# Reshaping a nanobody against E_1r26

The target is the protein E_1r26, or possibly one domain of it. Its binding site spans helices, neighboring strands and the loops around them, mixing charged side chains with aromatic and other nonpolar surfaces.

Target sequence: MARPSNVKPSPHVIKSLEELREATASNRISVIVFTHPDSKRSKEIKEKLKKLAEEFPDVDIYLVDTSTNPEAREWYNITSVPTFVIEKGGEPLGEVKGPDIDKLRETLDELLARLEHHHHHH

The starting binder, a 118-residue nanobody: QVQLQESGGGLVQAGGSLRLSCAASAAILSSYAMGWYRQAPGKERAAAAAATPSGITWAADSVKGRFTISRDNAKNTVYLQMNSLKPEDTAVYYCAAFKYGPDYSTYWGQGTQVTVSS

Here is the predicted structure of the unmutated complex.
Amino acid sequence: MARPSNVKPSPHVIKSLEELREATASNRISVIVFTHPDSKRSKEIKEKLKKLAEEFPDVDIYLVDTSTNPEAREWYNITSVPTFVIEKGGEPLGEVKGPDIDKLRETLDELLARLEHHHHHH
Amino acid sequence: QVQLQESGGGLVQAGGSLRLSCAASAAILSSYAMGWYRQAPGKERAAAAAATPSGITWAADSVKGRFTISRDNAKNTVYLQMNSLKPEDTAVYYCAAFKYGPDYSTYWGQGTQVTVSS
Repeated sequence: MARPSNVKPSPHVIKSLEELREATASNRISVIVFTHPDSKRSKEIKEKLKKLAEEFPDVDIYLVDTSTNPEAREWYNITSVPTFVIEKGGEPLGEVKGPDIDKLRETLDELLARLEHHHHHH
Repeated sequence: QVQLQESGGGLVQAGGSLRLSCAASAAILSSYAMGWYRQAPGKERAAAAAATPSGITWAADSVKGRFTISRDNAKNTVYLQMNSLKPEDTAVYYCAAFKYGPDYSTYWGQGTQVTVSS
């Protein structure tokens, strides 16, 4: 069943690998944010992610707690948090380690520009 | 540099089965996640099934229960068993290998056509 982005608050909290893989199999760009609940930086990152979601309405943002989602941590080989993984259609497009939201924004800008220019040439 | 080669595609009637194979030119299955992606006419490529080196598997809702991914590490080969095929499964099927983490890398096969007639 389709999960239109306009009916879900972003970021969306993911509770299993199966839910994550199905969500990121869509044709939209997904940012998967791997976090840990005891991280002081998790609060700061969540506020910045809400702003990021407003800046990028064509991007879905998912939160994955590595302490409760060991299969997702293993699938994506997550060794530190926070880590941002970018996917489209289940295809990995990039990764940003650490709490660097500015680098994530730059990466999303580059990916979106590239996809608009190459959409009809693949 | 690793090459992935798909085989096993073809024309099949609805309700039928096919088994796709993807042979890797080097031993990568112990460290790479392997997946099958498909691109139907007029659509973007999307993941159909995937497996990690540790054996965790996933299949998209549209193919769950019908498609099964498996691996033979000794032969460096990944398989996609496709049962109960439907016309909407018609697509070019690609094998892919992904290694997440600091040495992020990907390899893609050239694709094999699967056509399911009604």

All structures and effects here come from comparing computed models of the complex, and none is measured. Residues are numbered sequentially along each chain, not by an antibody scheme.

At the start, the nanobody's second binding loop, CDR2, gathers around target Trp75. Its CDR3 reaches from that helix to target Pro92, Glu95 and Lys97, while its framework meets target Lys88 through Glu91. Each candidate is built on the current lead, the best design so far, and compared with it.

## 1. Ile56Ala + Gly101His

Problem: How would you describe the impact of Ile56Ala + Gly101His on predicted binding?

Solution: Negative, most likely. In CDR2, Ala56 keeps target Trp75 but no longer reaches Glu71 or Glu74. In CDR3, His101 bonds to target Asn77 instead of Glu95, while binder Tyr100 loses its Asn77 bond and Trp75 contact. Either substitution could be responsible, and neither is kept.

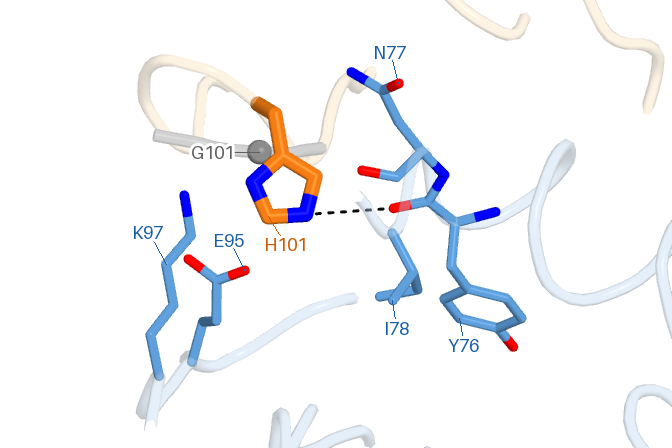
Gly101His near target Asn77 and Glu95, with the old residue gray, the new one orange and target residues blue. Throughout, dashed lines are the polar contacts of just the one model drawn; the text goes by what most predictions agree on, which may be fewer bonds.

## 2. Thr52Trp + Tyr100Trp

Problem: Up, down or flat: where does Thr52Trp + Tyr100Trp send predicted binding?

Solution: Far down. Thr52 in CDR2 rests against target Trp75, and Tyr100 in CDR3 nestles among Trp75, Tyr76 and Pro92. With two tryptophans, the nanobody cannot be placed reliably. Crowding is plausible at either position.

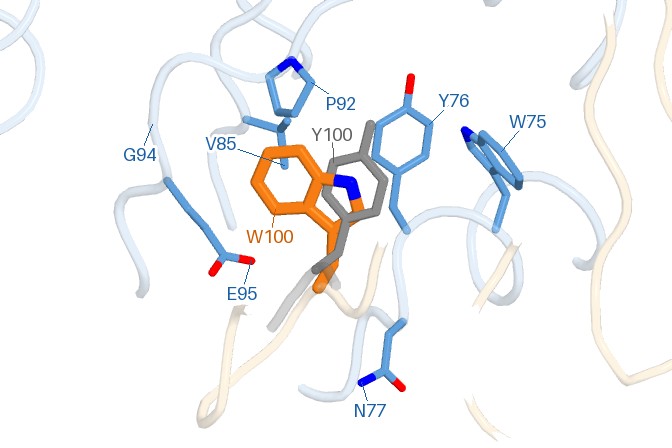
Tyr100Trp beside target Trp75, Tyr76 and Pro92.

## 3. Tyr100Asp

Problem: Imagine the current lead with only Tyr100Asp changed. How does its affinity compare?

Solution: It is predicted to be much lower. Besides its packing, tyrosine offers a hydrogen bond to target Glu87, whereas aspartate yields no dependable binding pose. Removing the ring and bringing negative charge toward that glutamate probably both hurt.

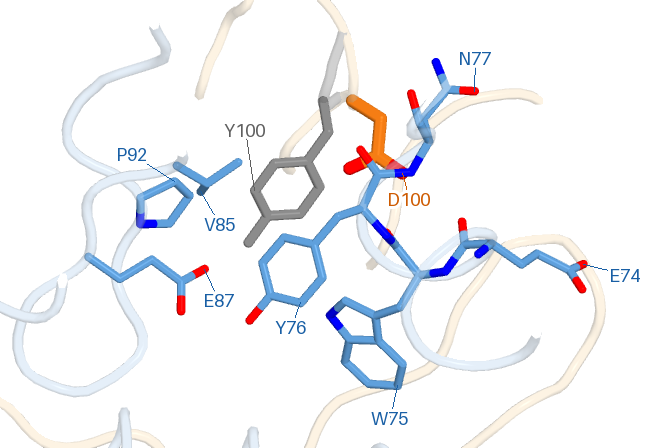
Tyr100Asp, overlaid on the earlier pose, with target Tyr76, Glu87 and Pro92.

## 4. Ala51Leu + Ser54Thr

Problem: Is Ala51Leu + Ser54Thr positive, negative or null for predicted affinity?

Solution: Null, most likely. In CDR2, position 51 only grazes target Trp75 with either side chain. Thr54 preserves serine's hydrogen bond to target Glu74 and adds some packing there, without evident benefit. The starting design remains the current lead.

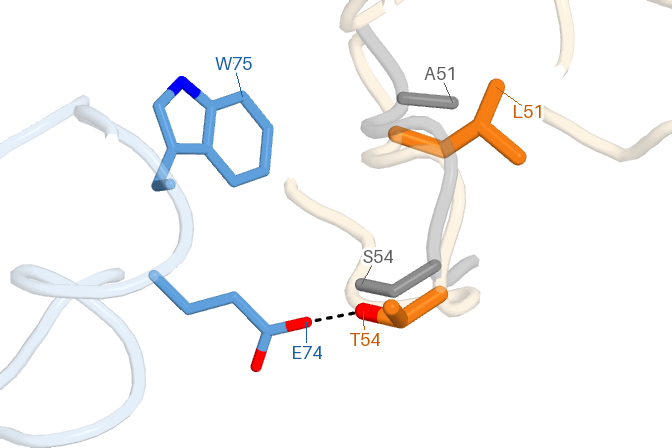
Ala51Leu + Ser54Thr beside target Glu74 and Trp75.

## 5. Tyr104Phe

Problem: Is the Tyr104Phe candidate a tighter or a looser binder than the current lead?

Solution: Tighter, by prediction, and it becomes the current lead. This CDR3 ring stays against target Pro92 but loses its hydrogen bond to that residue's backbone. The contacts do not explain the gain, though the hydroxyl may cost more to pull out of water than its bond repays.

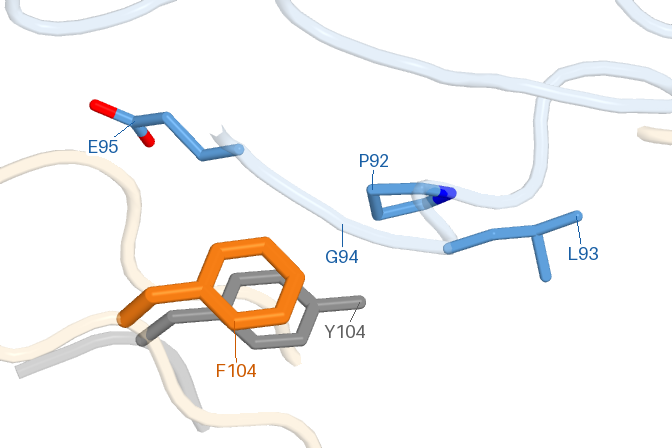
Tyr104Phe alongside target Pro92 through Glu95.

## 6. Ile56Tyr + Phe104Glu

Problem: What does Ile56Tyr + Phe104Glu do to binding strength?

Solution: Predicted strength falls sharply. Ile56 lies against target Glu71, Glu74 and Trp75, and Phe104 against Pro92, but the candidate finds no convincing arrangement. Extra bulk at 56 or a charge replacing the ring at 104 could each be to blame.

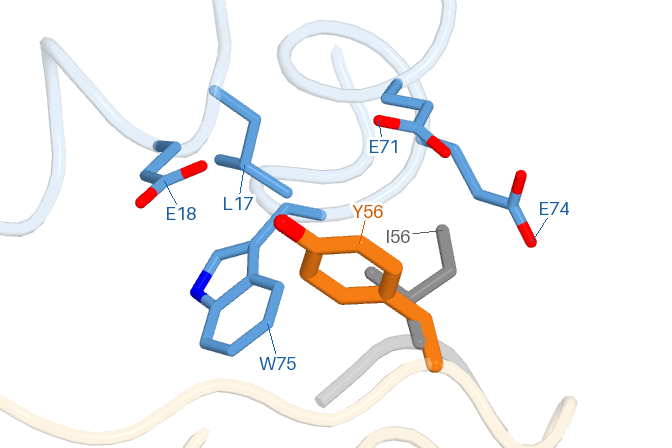
Ile56Tyr, overlaid on the earlier pose, with target Glu71, Glu74 and Trp75.

## 7. Ile56Thr

Problem: How would you describe the effect of Ile56Thr on modelled binding?

Solution: Negligible, most likely, so isoleucine stays. The smaller threonine keeps target Trp75 while giving up Glu71 and Glu74, suggesting that packing against these glutamates contributes little.

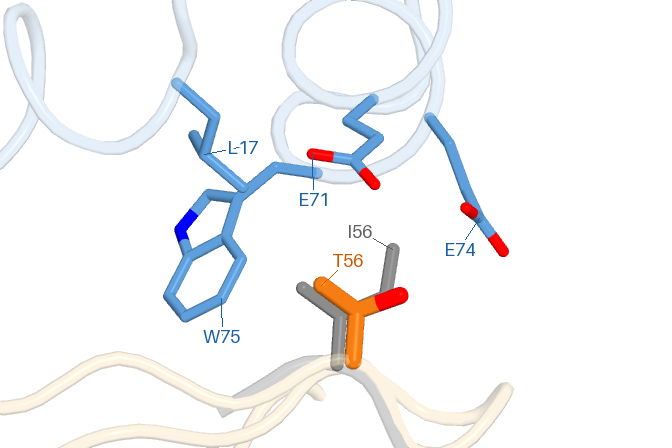
Ile56Thr near target Glu71, Glu74 and Trp75.

## 8. Ser54Asp + Phe98Gly

Problem: Does predicted binding go up, go down or stay flat with Ser54Asp + Phe98Gly?

Solution: Steeply down. In the current lead, Ser54 bonds to target Glu74, and Phe98 in CDR3 covers target Glu91 and Pro92. The candidate gives no trustworthy complex. Aspartate may repel Glu74, and glycine removes a whole ring, but their effects cannot be separated.

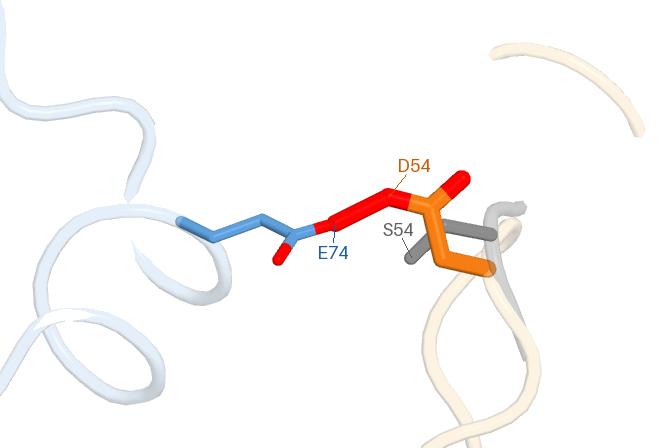
Ser54Asp with target Glu74.

## 9. Tyr100Ile

Problem: Suppose Tyr100Ile is the only change. What happens to affinity?

Solution: It is computed to be far lower. Isoleucine still touches target Tyr76 and Pro92, but loses Trp75 and the hydrogen bonds to Asn77 and Glu87. Being nonpolar is apparently not enough here, perhaps because a branched chain cannot fill the space like a flat ring.

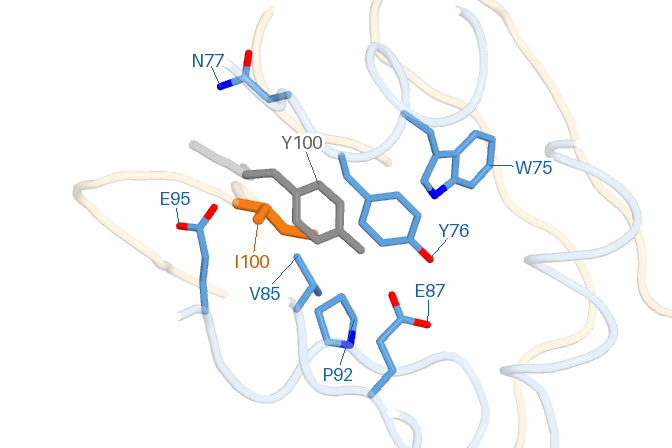
Tyr100Ile among target Trp75, Tyr76, Glu87 and Pro92.

## 10. Gly101Ala

Problem: Would you rate Gly101Ala positive, negative or null for expected affinity?

Solution: Negative, most likely. The backbone hydrogen bond at 101 switches from target Glu95 to Asn77. Binder Tyr100 loses its own bond to Asn77 and picks up target Val85. One added methyl group seems enough to reseat the loop less favorably.

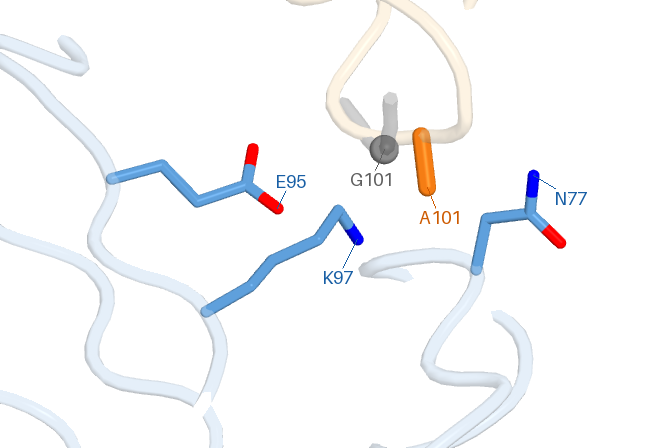
Gly101Ala near target Asn77, Glu95 and Lys97.

## 11. Phe98Met

Problem: Does Phe98Met make a tighter or a looser binder?

Solution: Looser, in the prediction. Methionine retains target Pro92 but not Glu91, and a new contact between binder Tyr100 and target Val85 does not compensate. The broad, rigid ring probably covers this strand better than a flexible chain.

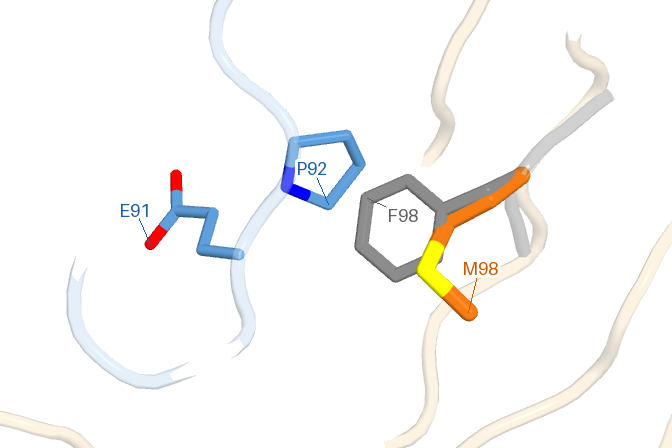
Phe98Met beside target Glu91 and Pro92.

## 12. Tyr100Phe + Gly101Glu

Problem: How does Tyr100Phe + Gly101Glu affect binding strength?

Solution: Predicted strength increases, and both substitutions join the current lead. Phe100 keeps target Tyr76 and Pro92, gives up Trp75 and the Glu87 bond, and gains Val85 and Glu95. Its backbone bond moves from target Asn77 to Lys97.

Glu101 trades glycine's bond to target Glu95 for a hydrogen bond to Thr79 and a salt bridge with Lys97. Binder Pro102 also bonds to that lysine, while contacts with target Glu71 and Glu22 fall away. The new charge pairing plausibly steadies a shifted loop, but neither substitution can take the credit alone.

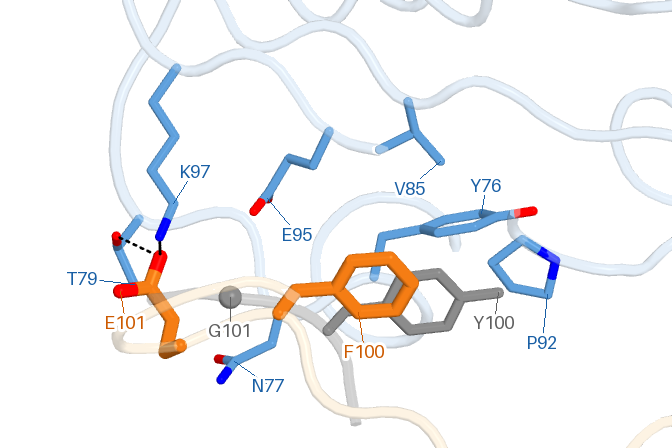
Tyr100Phe + Gly101Glu with target Tyr76, Thr79, Pro92 and Lys97.

## 13. Phe100Asp

Problem: What impact would you expect from Phe100Asp?

Solution: Most likely a strongly negative one on predicted binding. Phenylalanine lies against target Tyr76, Val85, Pro92 and Glu95, while aspartate again leaves the pose uncertain. A short, charged side chain seems ill suited to this largely nonpolar patch.

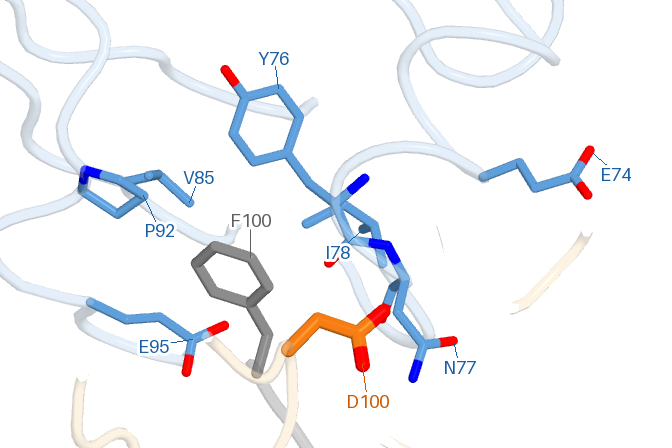
Phe100Asp, overlaid on the earlier pose, with target Tyr76, Val85 and Pro92.

## 14. Phe98Leu + Glu101Thr

Problem: Up, down or flat: how does modelled binding respond to Phe98Leu + Glu101Thr?

Solution: Down, by a wide margin. Leu98 loses the ring's packing on target Glu91 and Pro92, merely brushing Gly90 and Pro92. Thr101 leaves target Thr79 and Lys97 to bond with the backbone of Tyr76 and Asn77. The salt bridge from binder Arg45 to target Glu91 also disappears, so the pair's disruption reaches the framework.

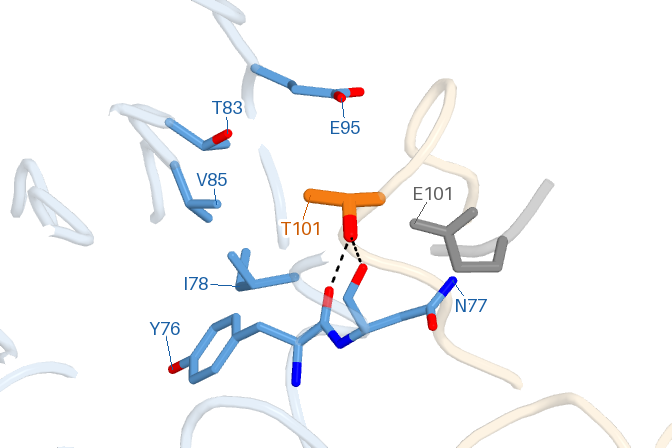
Glu101Thr near target Tyr76, Asn77 and Glu95, with the old binder overlaid on the new pose.

## 15. Phe100Asn

Problem: Picture a candidate differing only by Phe100Asn. Where does its affinity land?

Solution: Far below the current lead's, as modelled. Asparagine bonds to the backbone of target Tyr76 and touches Glu95, but loses the packing on Tyr76, Val85 and Pro92 and the Lys97 bond. Because it is neutral, the missing ring appears costly even without added charge.

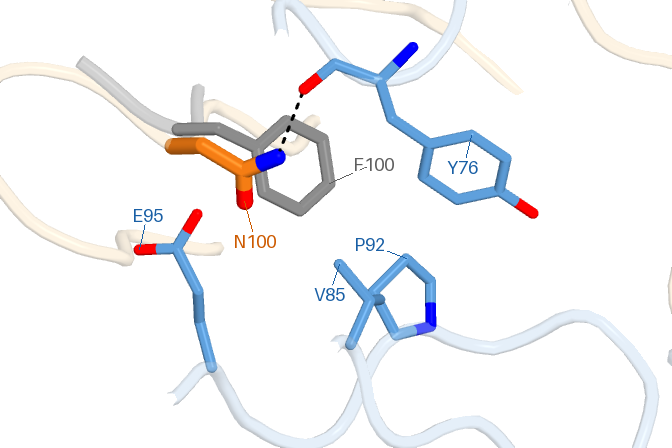
Phe100Asn among target Tyr76, Val85, Pro92 and Glu95.

## 16. Phe100Glu

Problem: Is Phe100Glu positive, negative or null for computed affinity?

Solution: Very negative, most likely. The ring's contacts give way to a complex too uncertain to interpret. Glutamate reaches farther than aspartate, but presumably brings the same unwelcome charge near target Glu95.

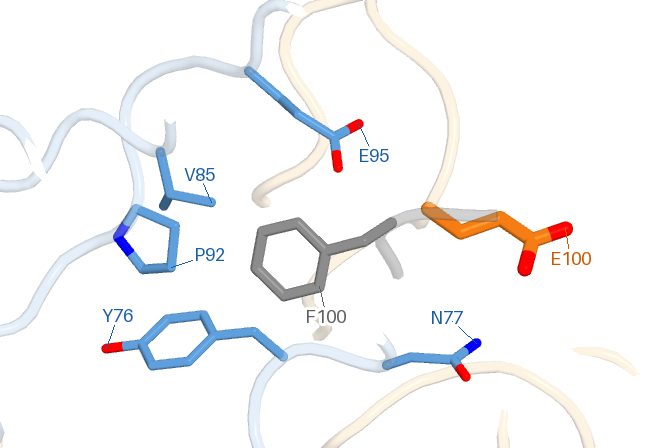
Phe100Glu, overlaid on the earlier pose, with target Tyr76, Pro92 and Glu95.

## 17. Ser54Ala

Problem: Is binding tighter or looser with Ser54Ala?

Solution: Neither, as predicted affinity roughly matches the current lead's, and serine stays. Alanine loses the hydrogen bond to target Glu74 and makes no lasting contact, while binder Glu101 gains packing on target Asn77. The Glu74 bond looks dispensable.

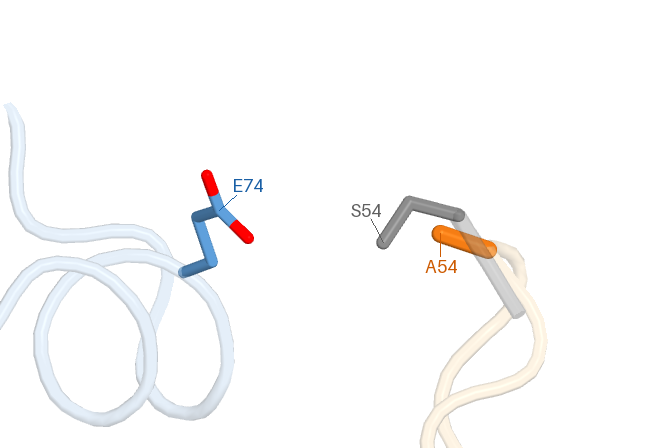
Ser54Ala with target Glu74.

## 18. Ala33Leu

Problem: What is the impact of Ala33Leu on binding strength?

Solution: Predicted strength rises, and the substitution is kept. Alanine at this CDR1 position makes no consistent contact, whereas leucine reaches target Trp75. Binder Ile56 regains target Glu71, although binder Tyr37 and Phe100 lose packing on target Gly90 and Val85, respectively. Covering more of the tryptophan's nonpolar surface probably outweighs those losses.

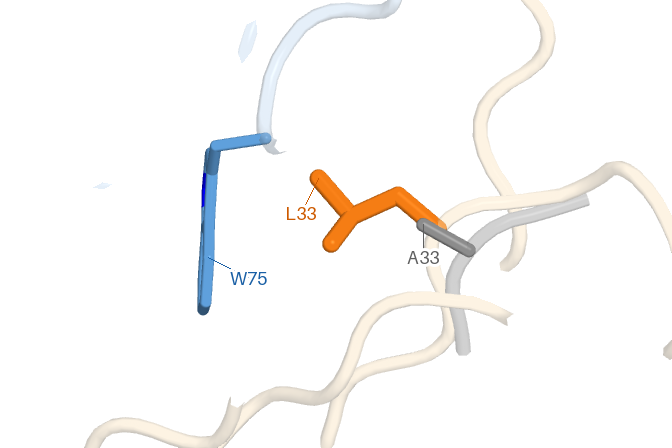
Ala33Leu beside target Trp75.

## What this target wants from a binder

The best design overall carries Ala33Leu + Tyr100Phe + Gly101Glu + Tyr104Phe. It is predicted to bind far better than the starting nanobody, with a confidently modelled interface.

Final sequence: QVQLQESGGGLVQAGGSLRLSCAASAAILSSYLMGWYRQAPGKERAAAAAATPSGITWAADSVKGRFTISRDNAKNTVYLQMNSLKPEDTAVYYCAAFKFEPDFSTYWGQGTQVTVSS

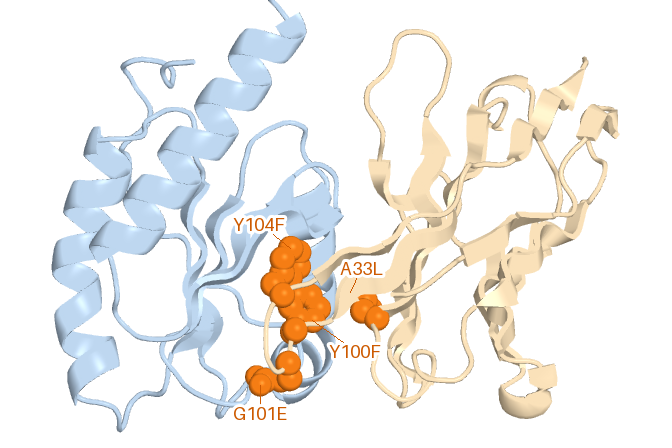
The final complex, with the target pale blue, the binder pale orange and the substituted side chains as orange spheres.

The predictions favor aromatic rings in CDR3, where Phe98, Phe100 and Phe104 surround target Pro92. Alongside Phe100, they favor glutamate at binder position 101, which reaches target Thr79 and Lys97. They also favor nonpolar cover for target Trp75, where binder Leu33 joins Ala50, Thr52, Ile56 and Trp58. Framework salt bridges from Glu44 and Arg45 to target Lys88 and Glu91 flank these patches, though no candidate substitutes those residues.

Binder position 54 tolerates small neutral side chains, and 56 accepts threonine. The clearest thing to avoid is losing the ring at 100, where acidic, amide and branched replacements all sharply reduce predicted binding. Every candidate that replaces Phe98 also fares worse. Overall, the predictions favor preserving ring packing over preserving every hydrogen bond.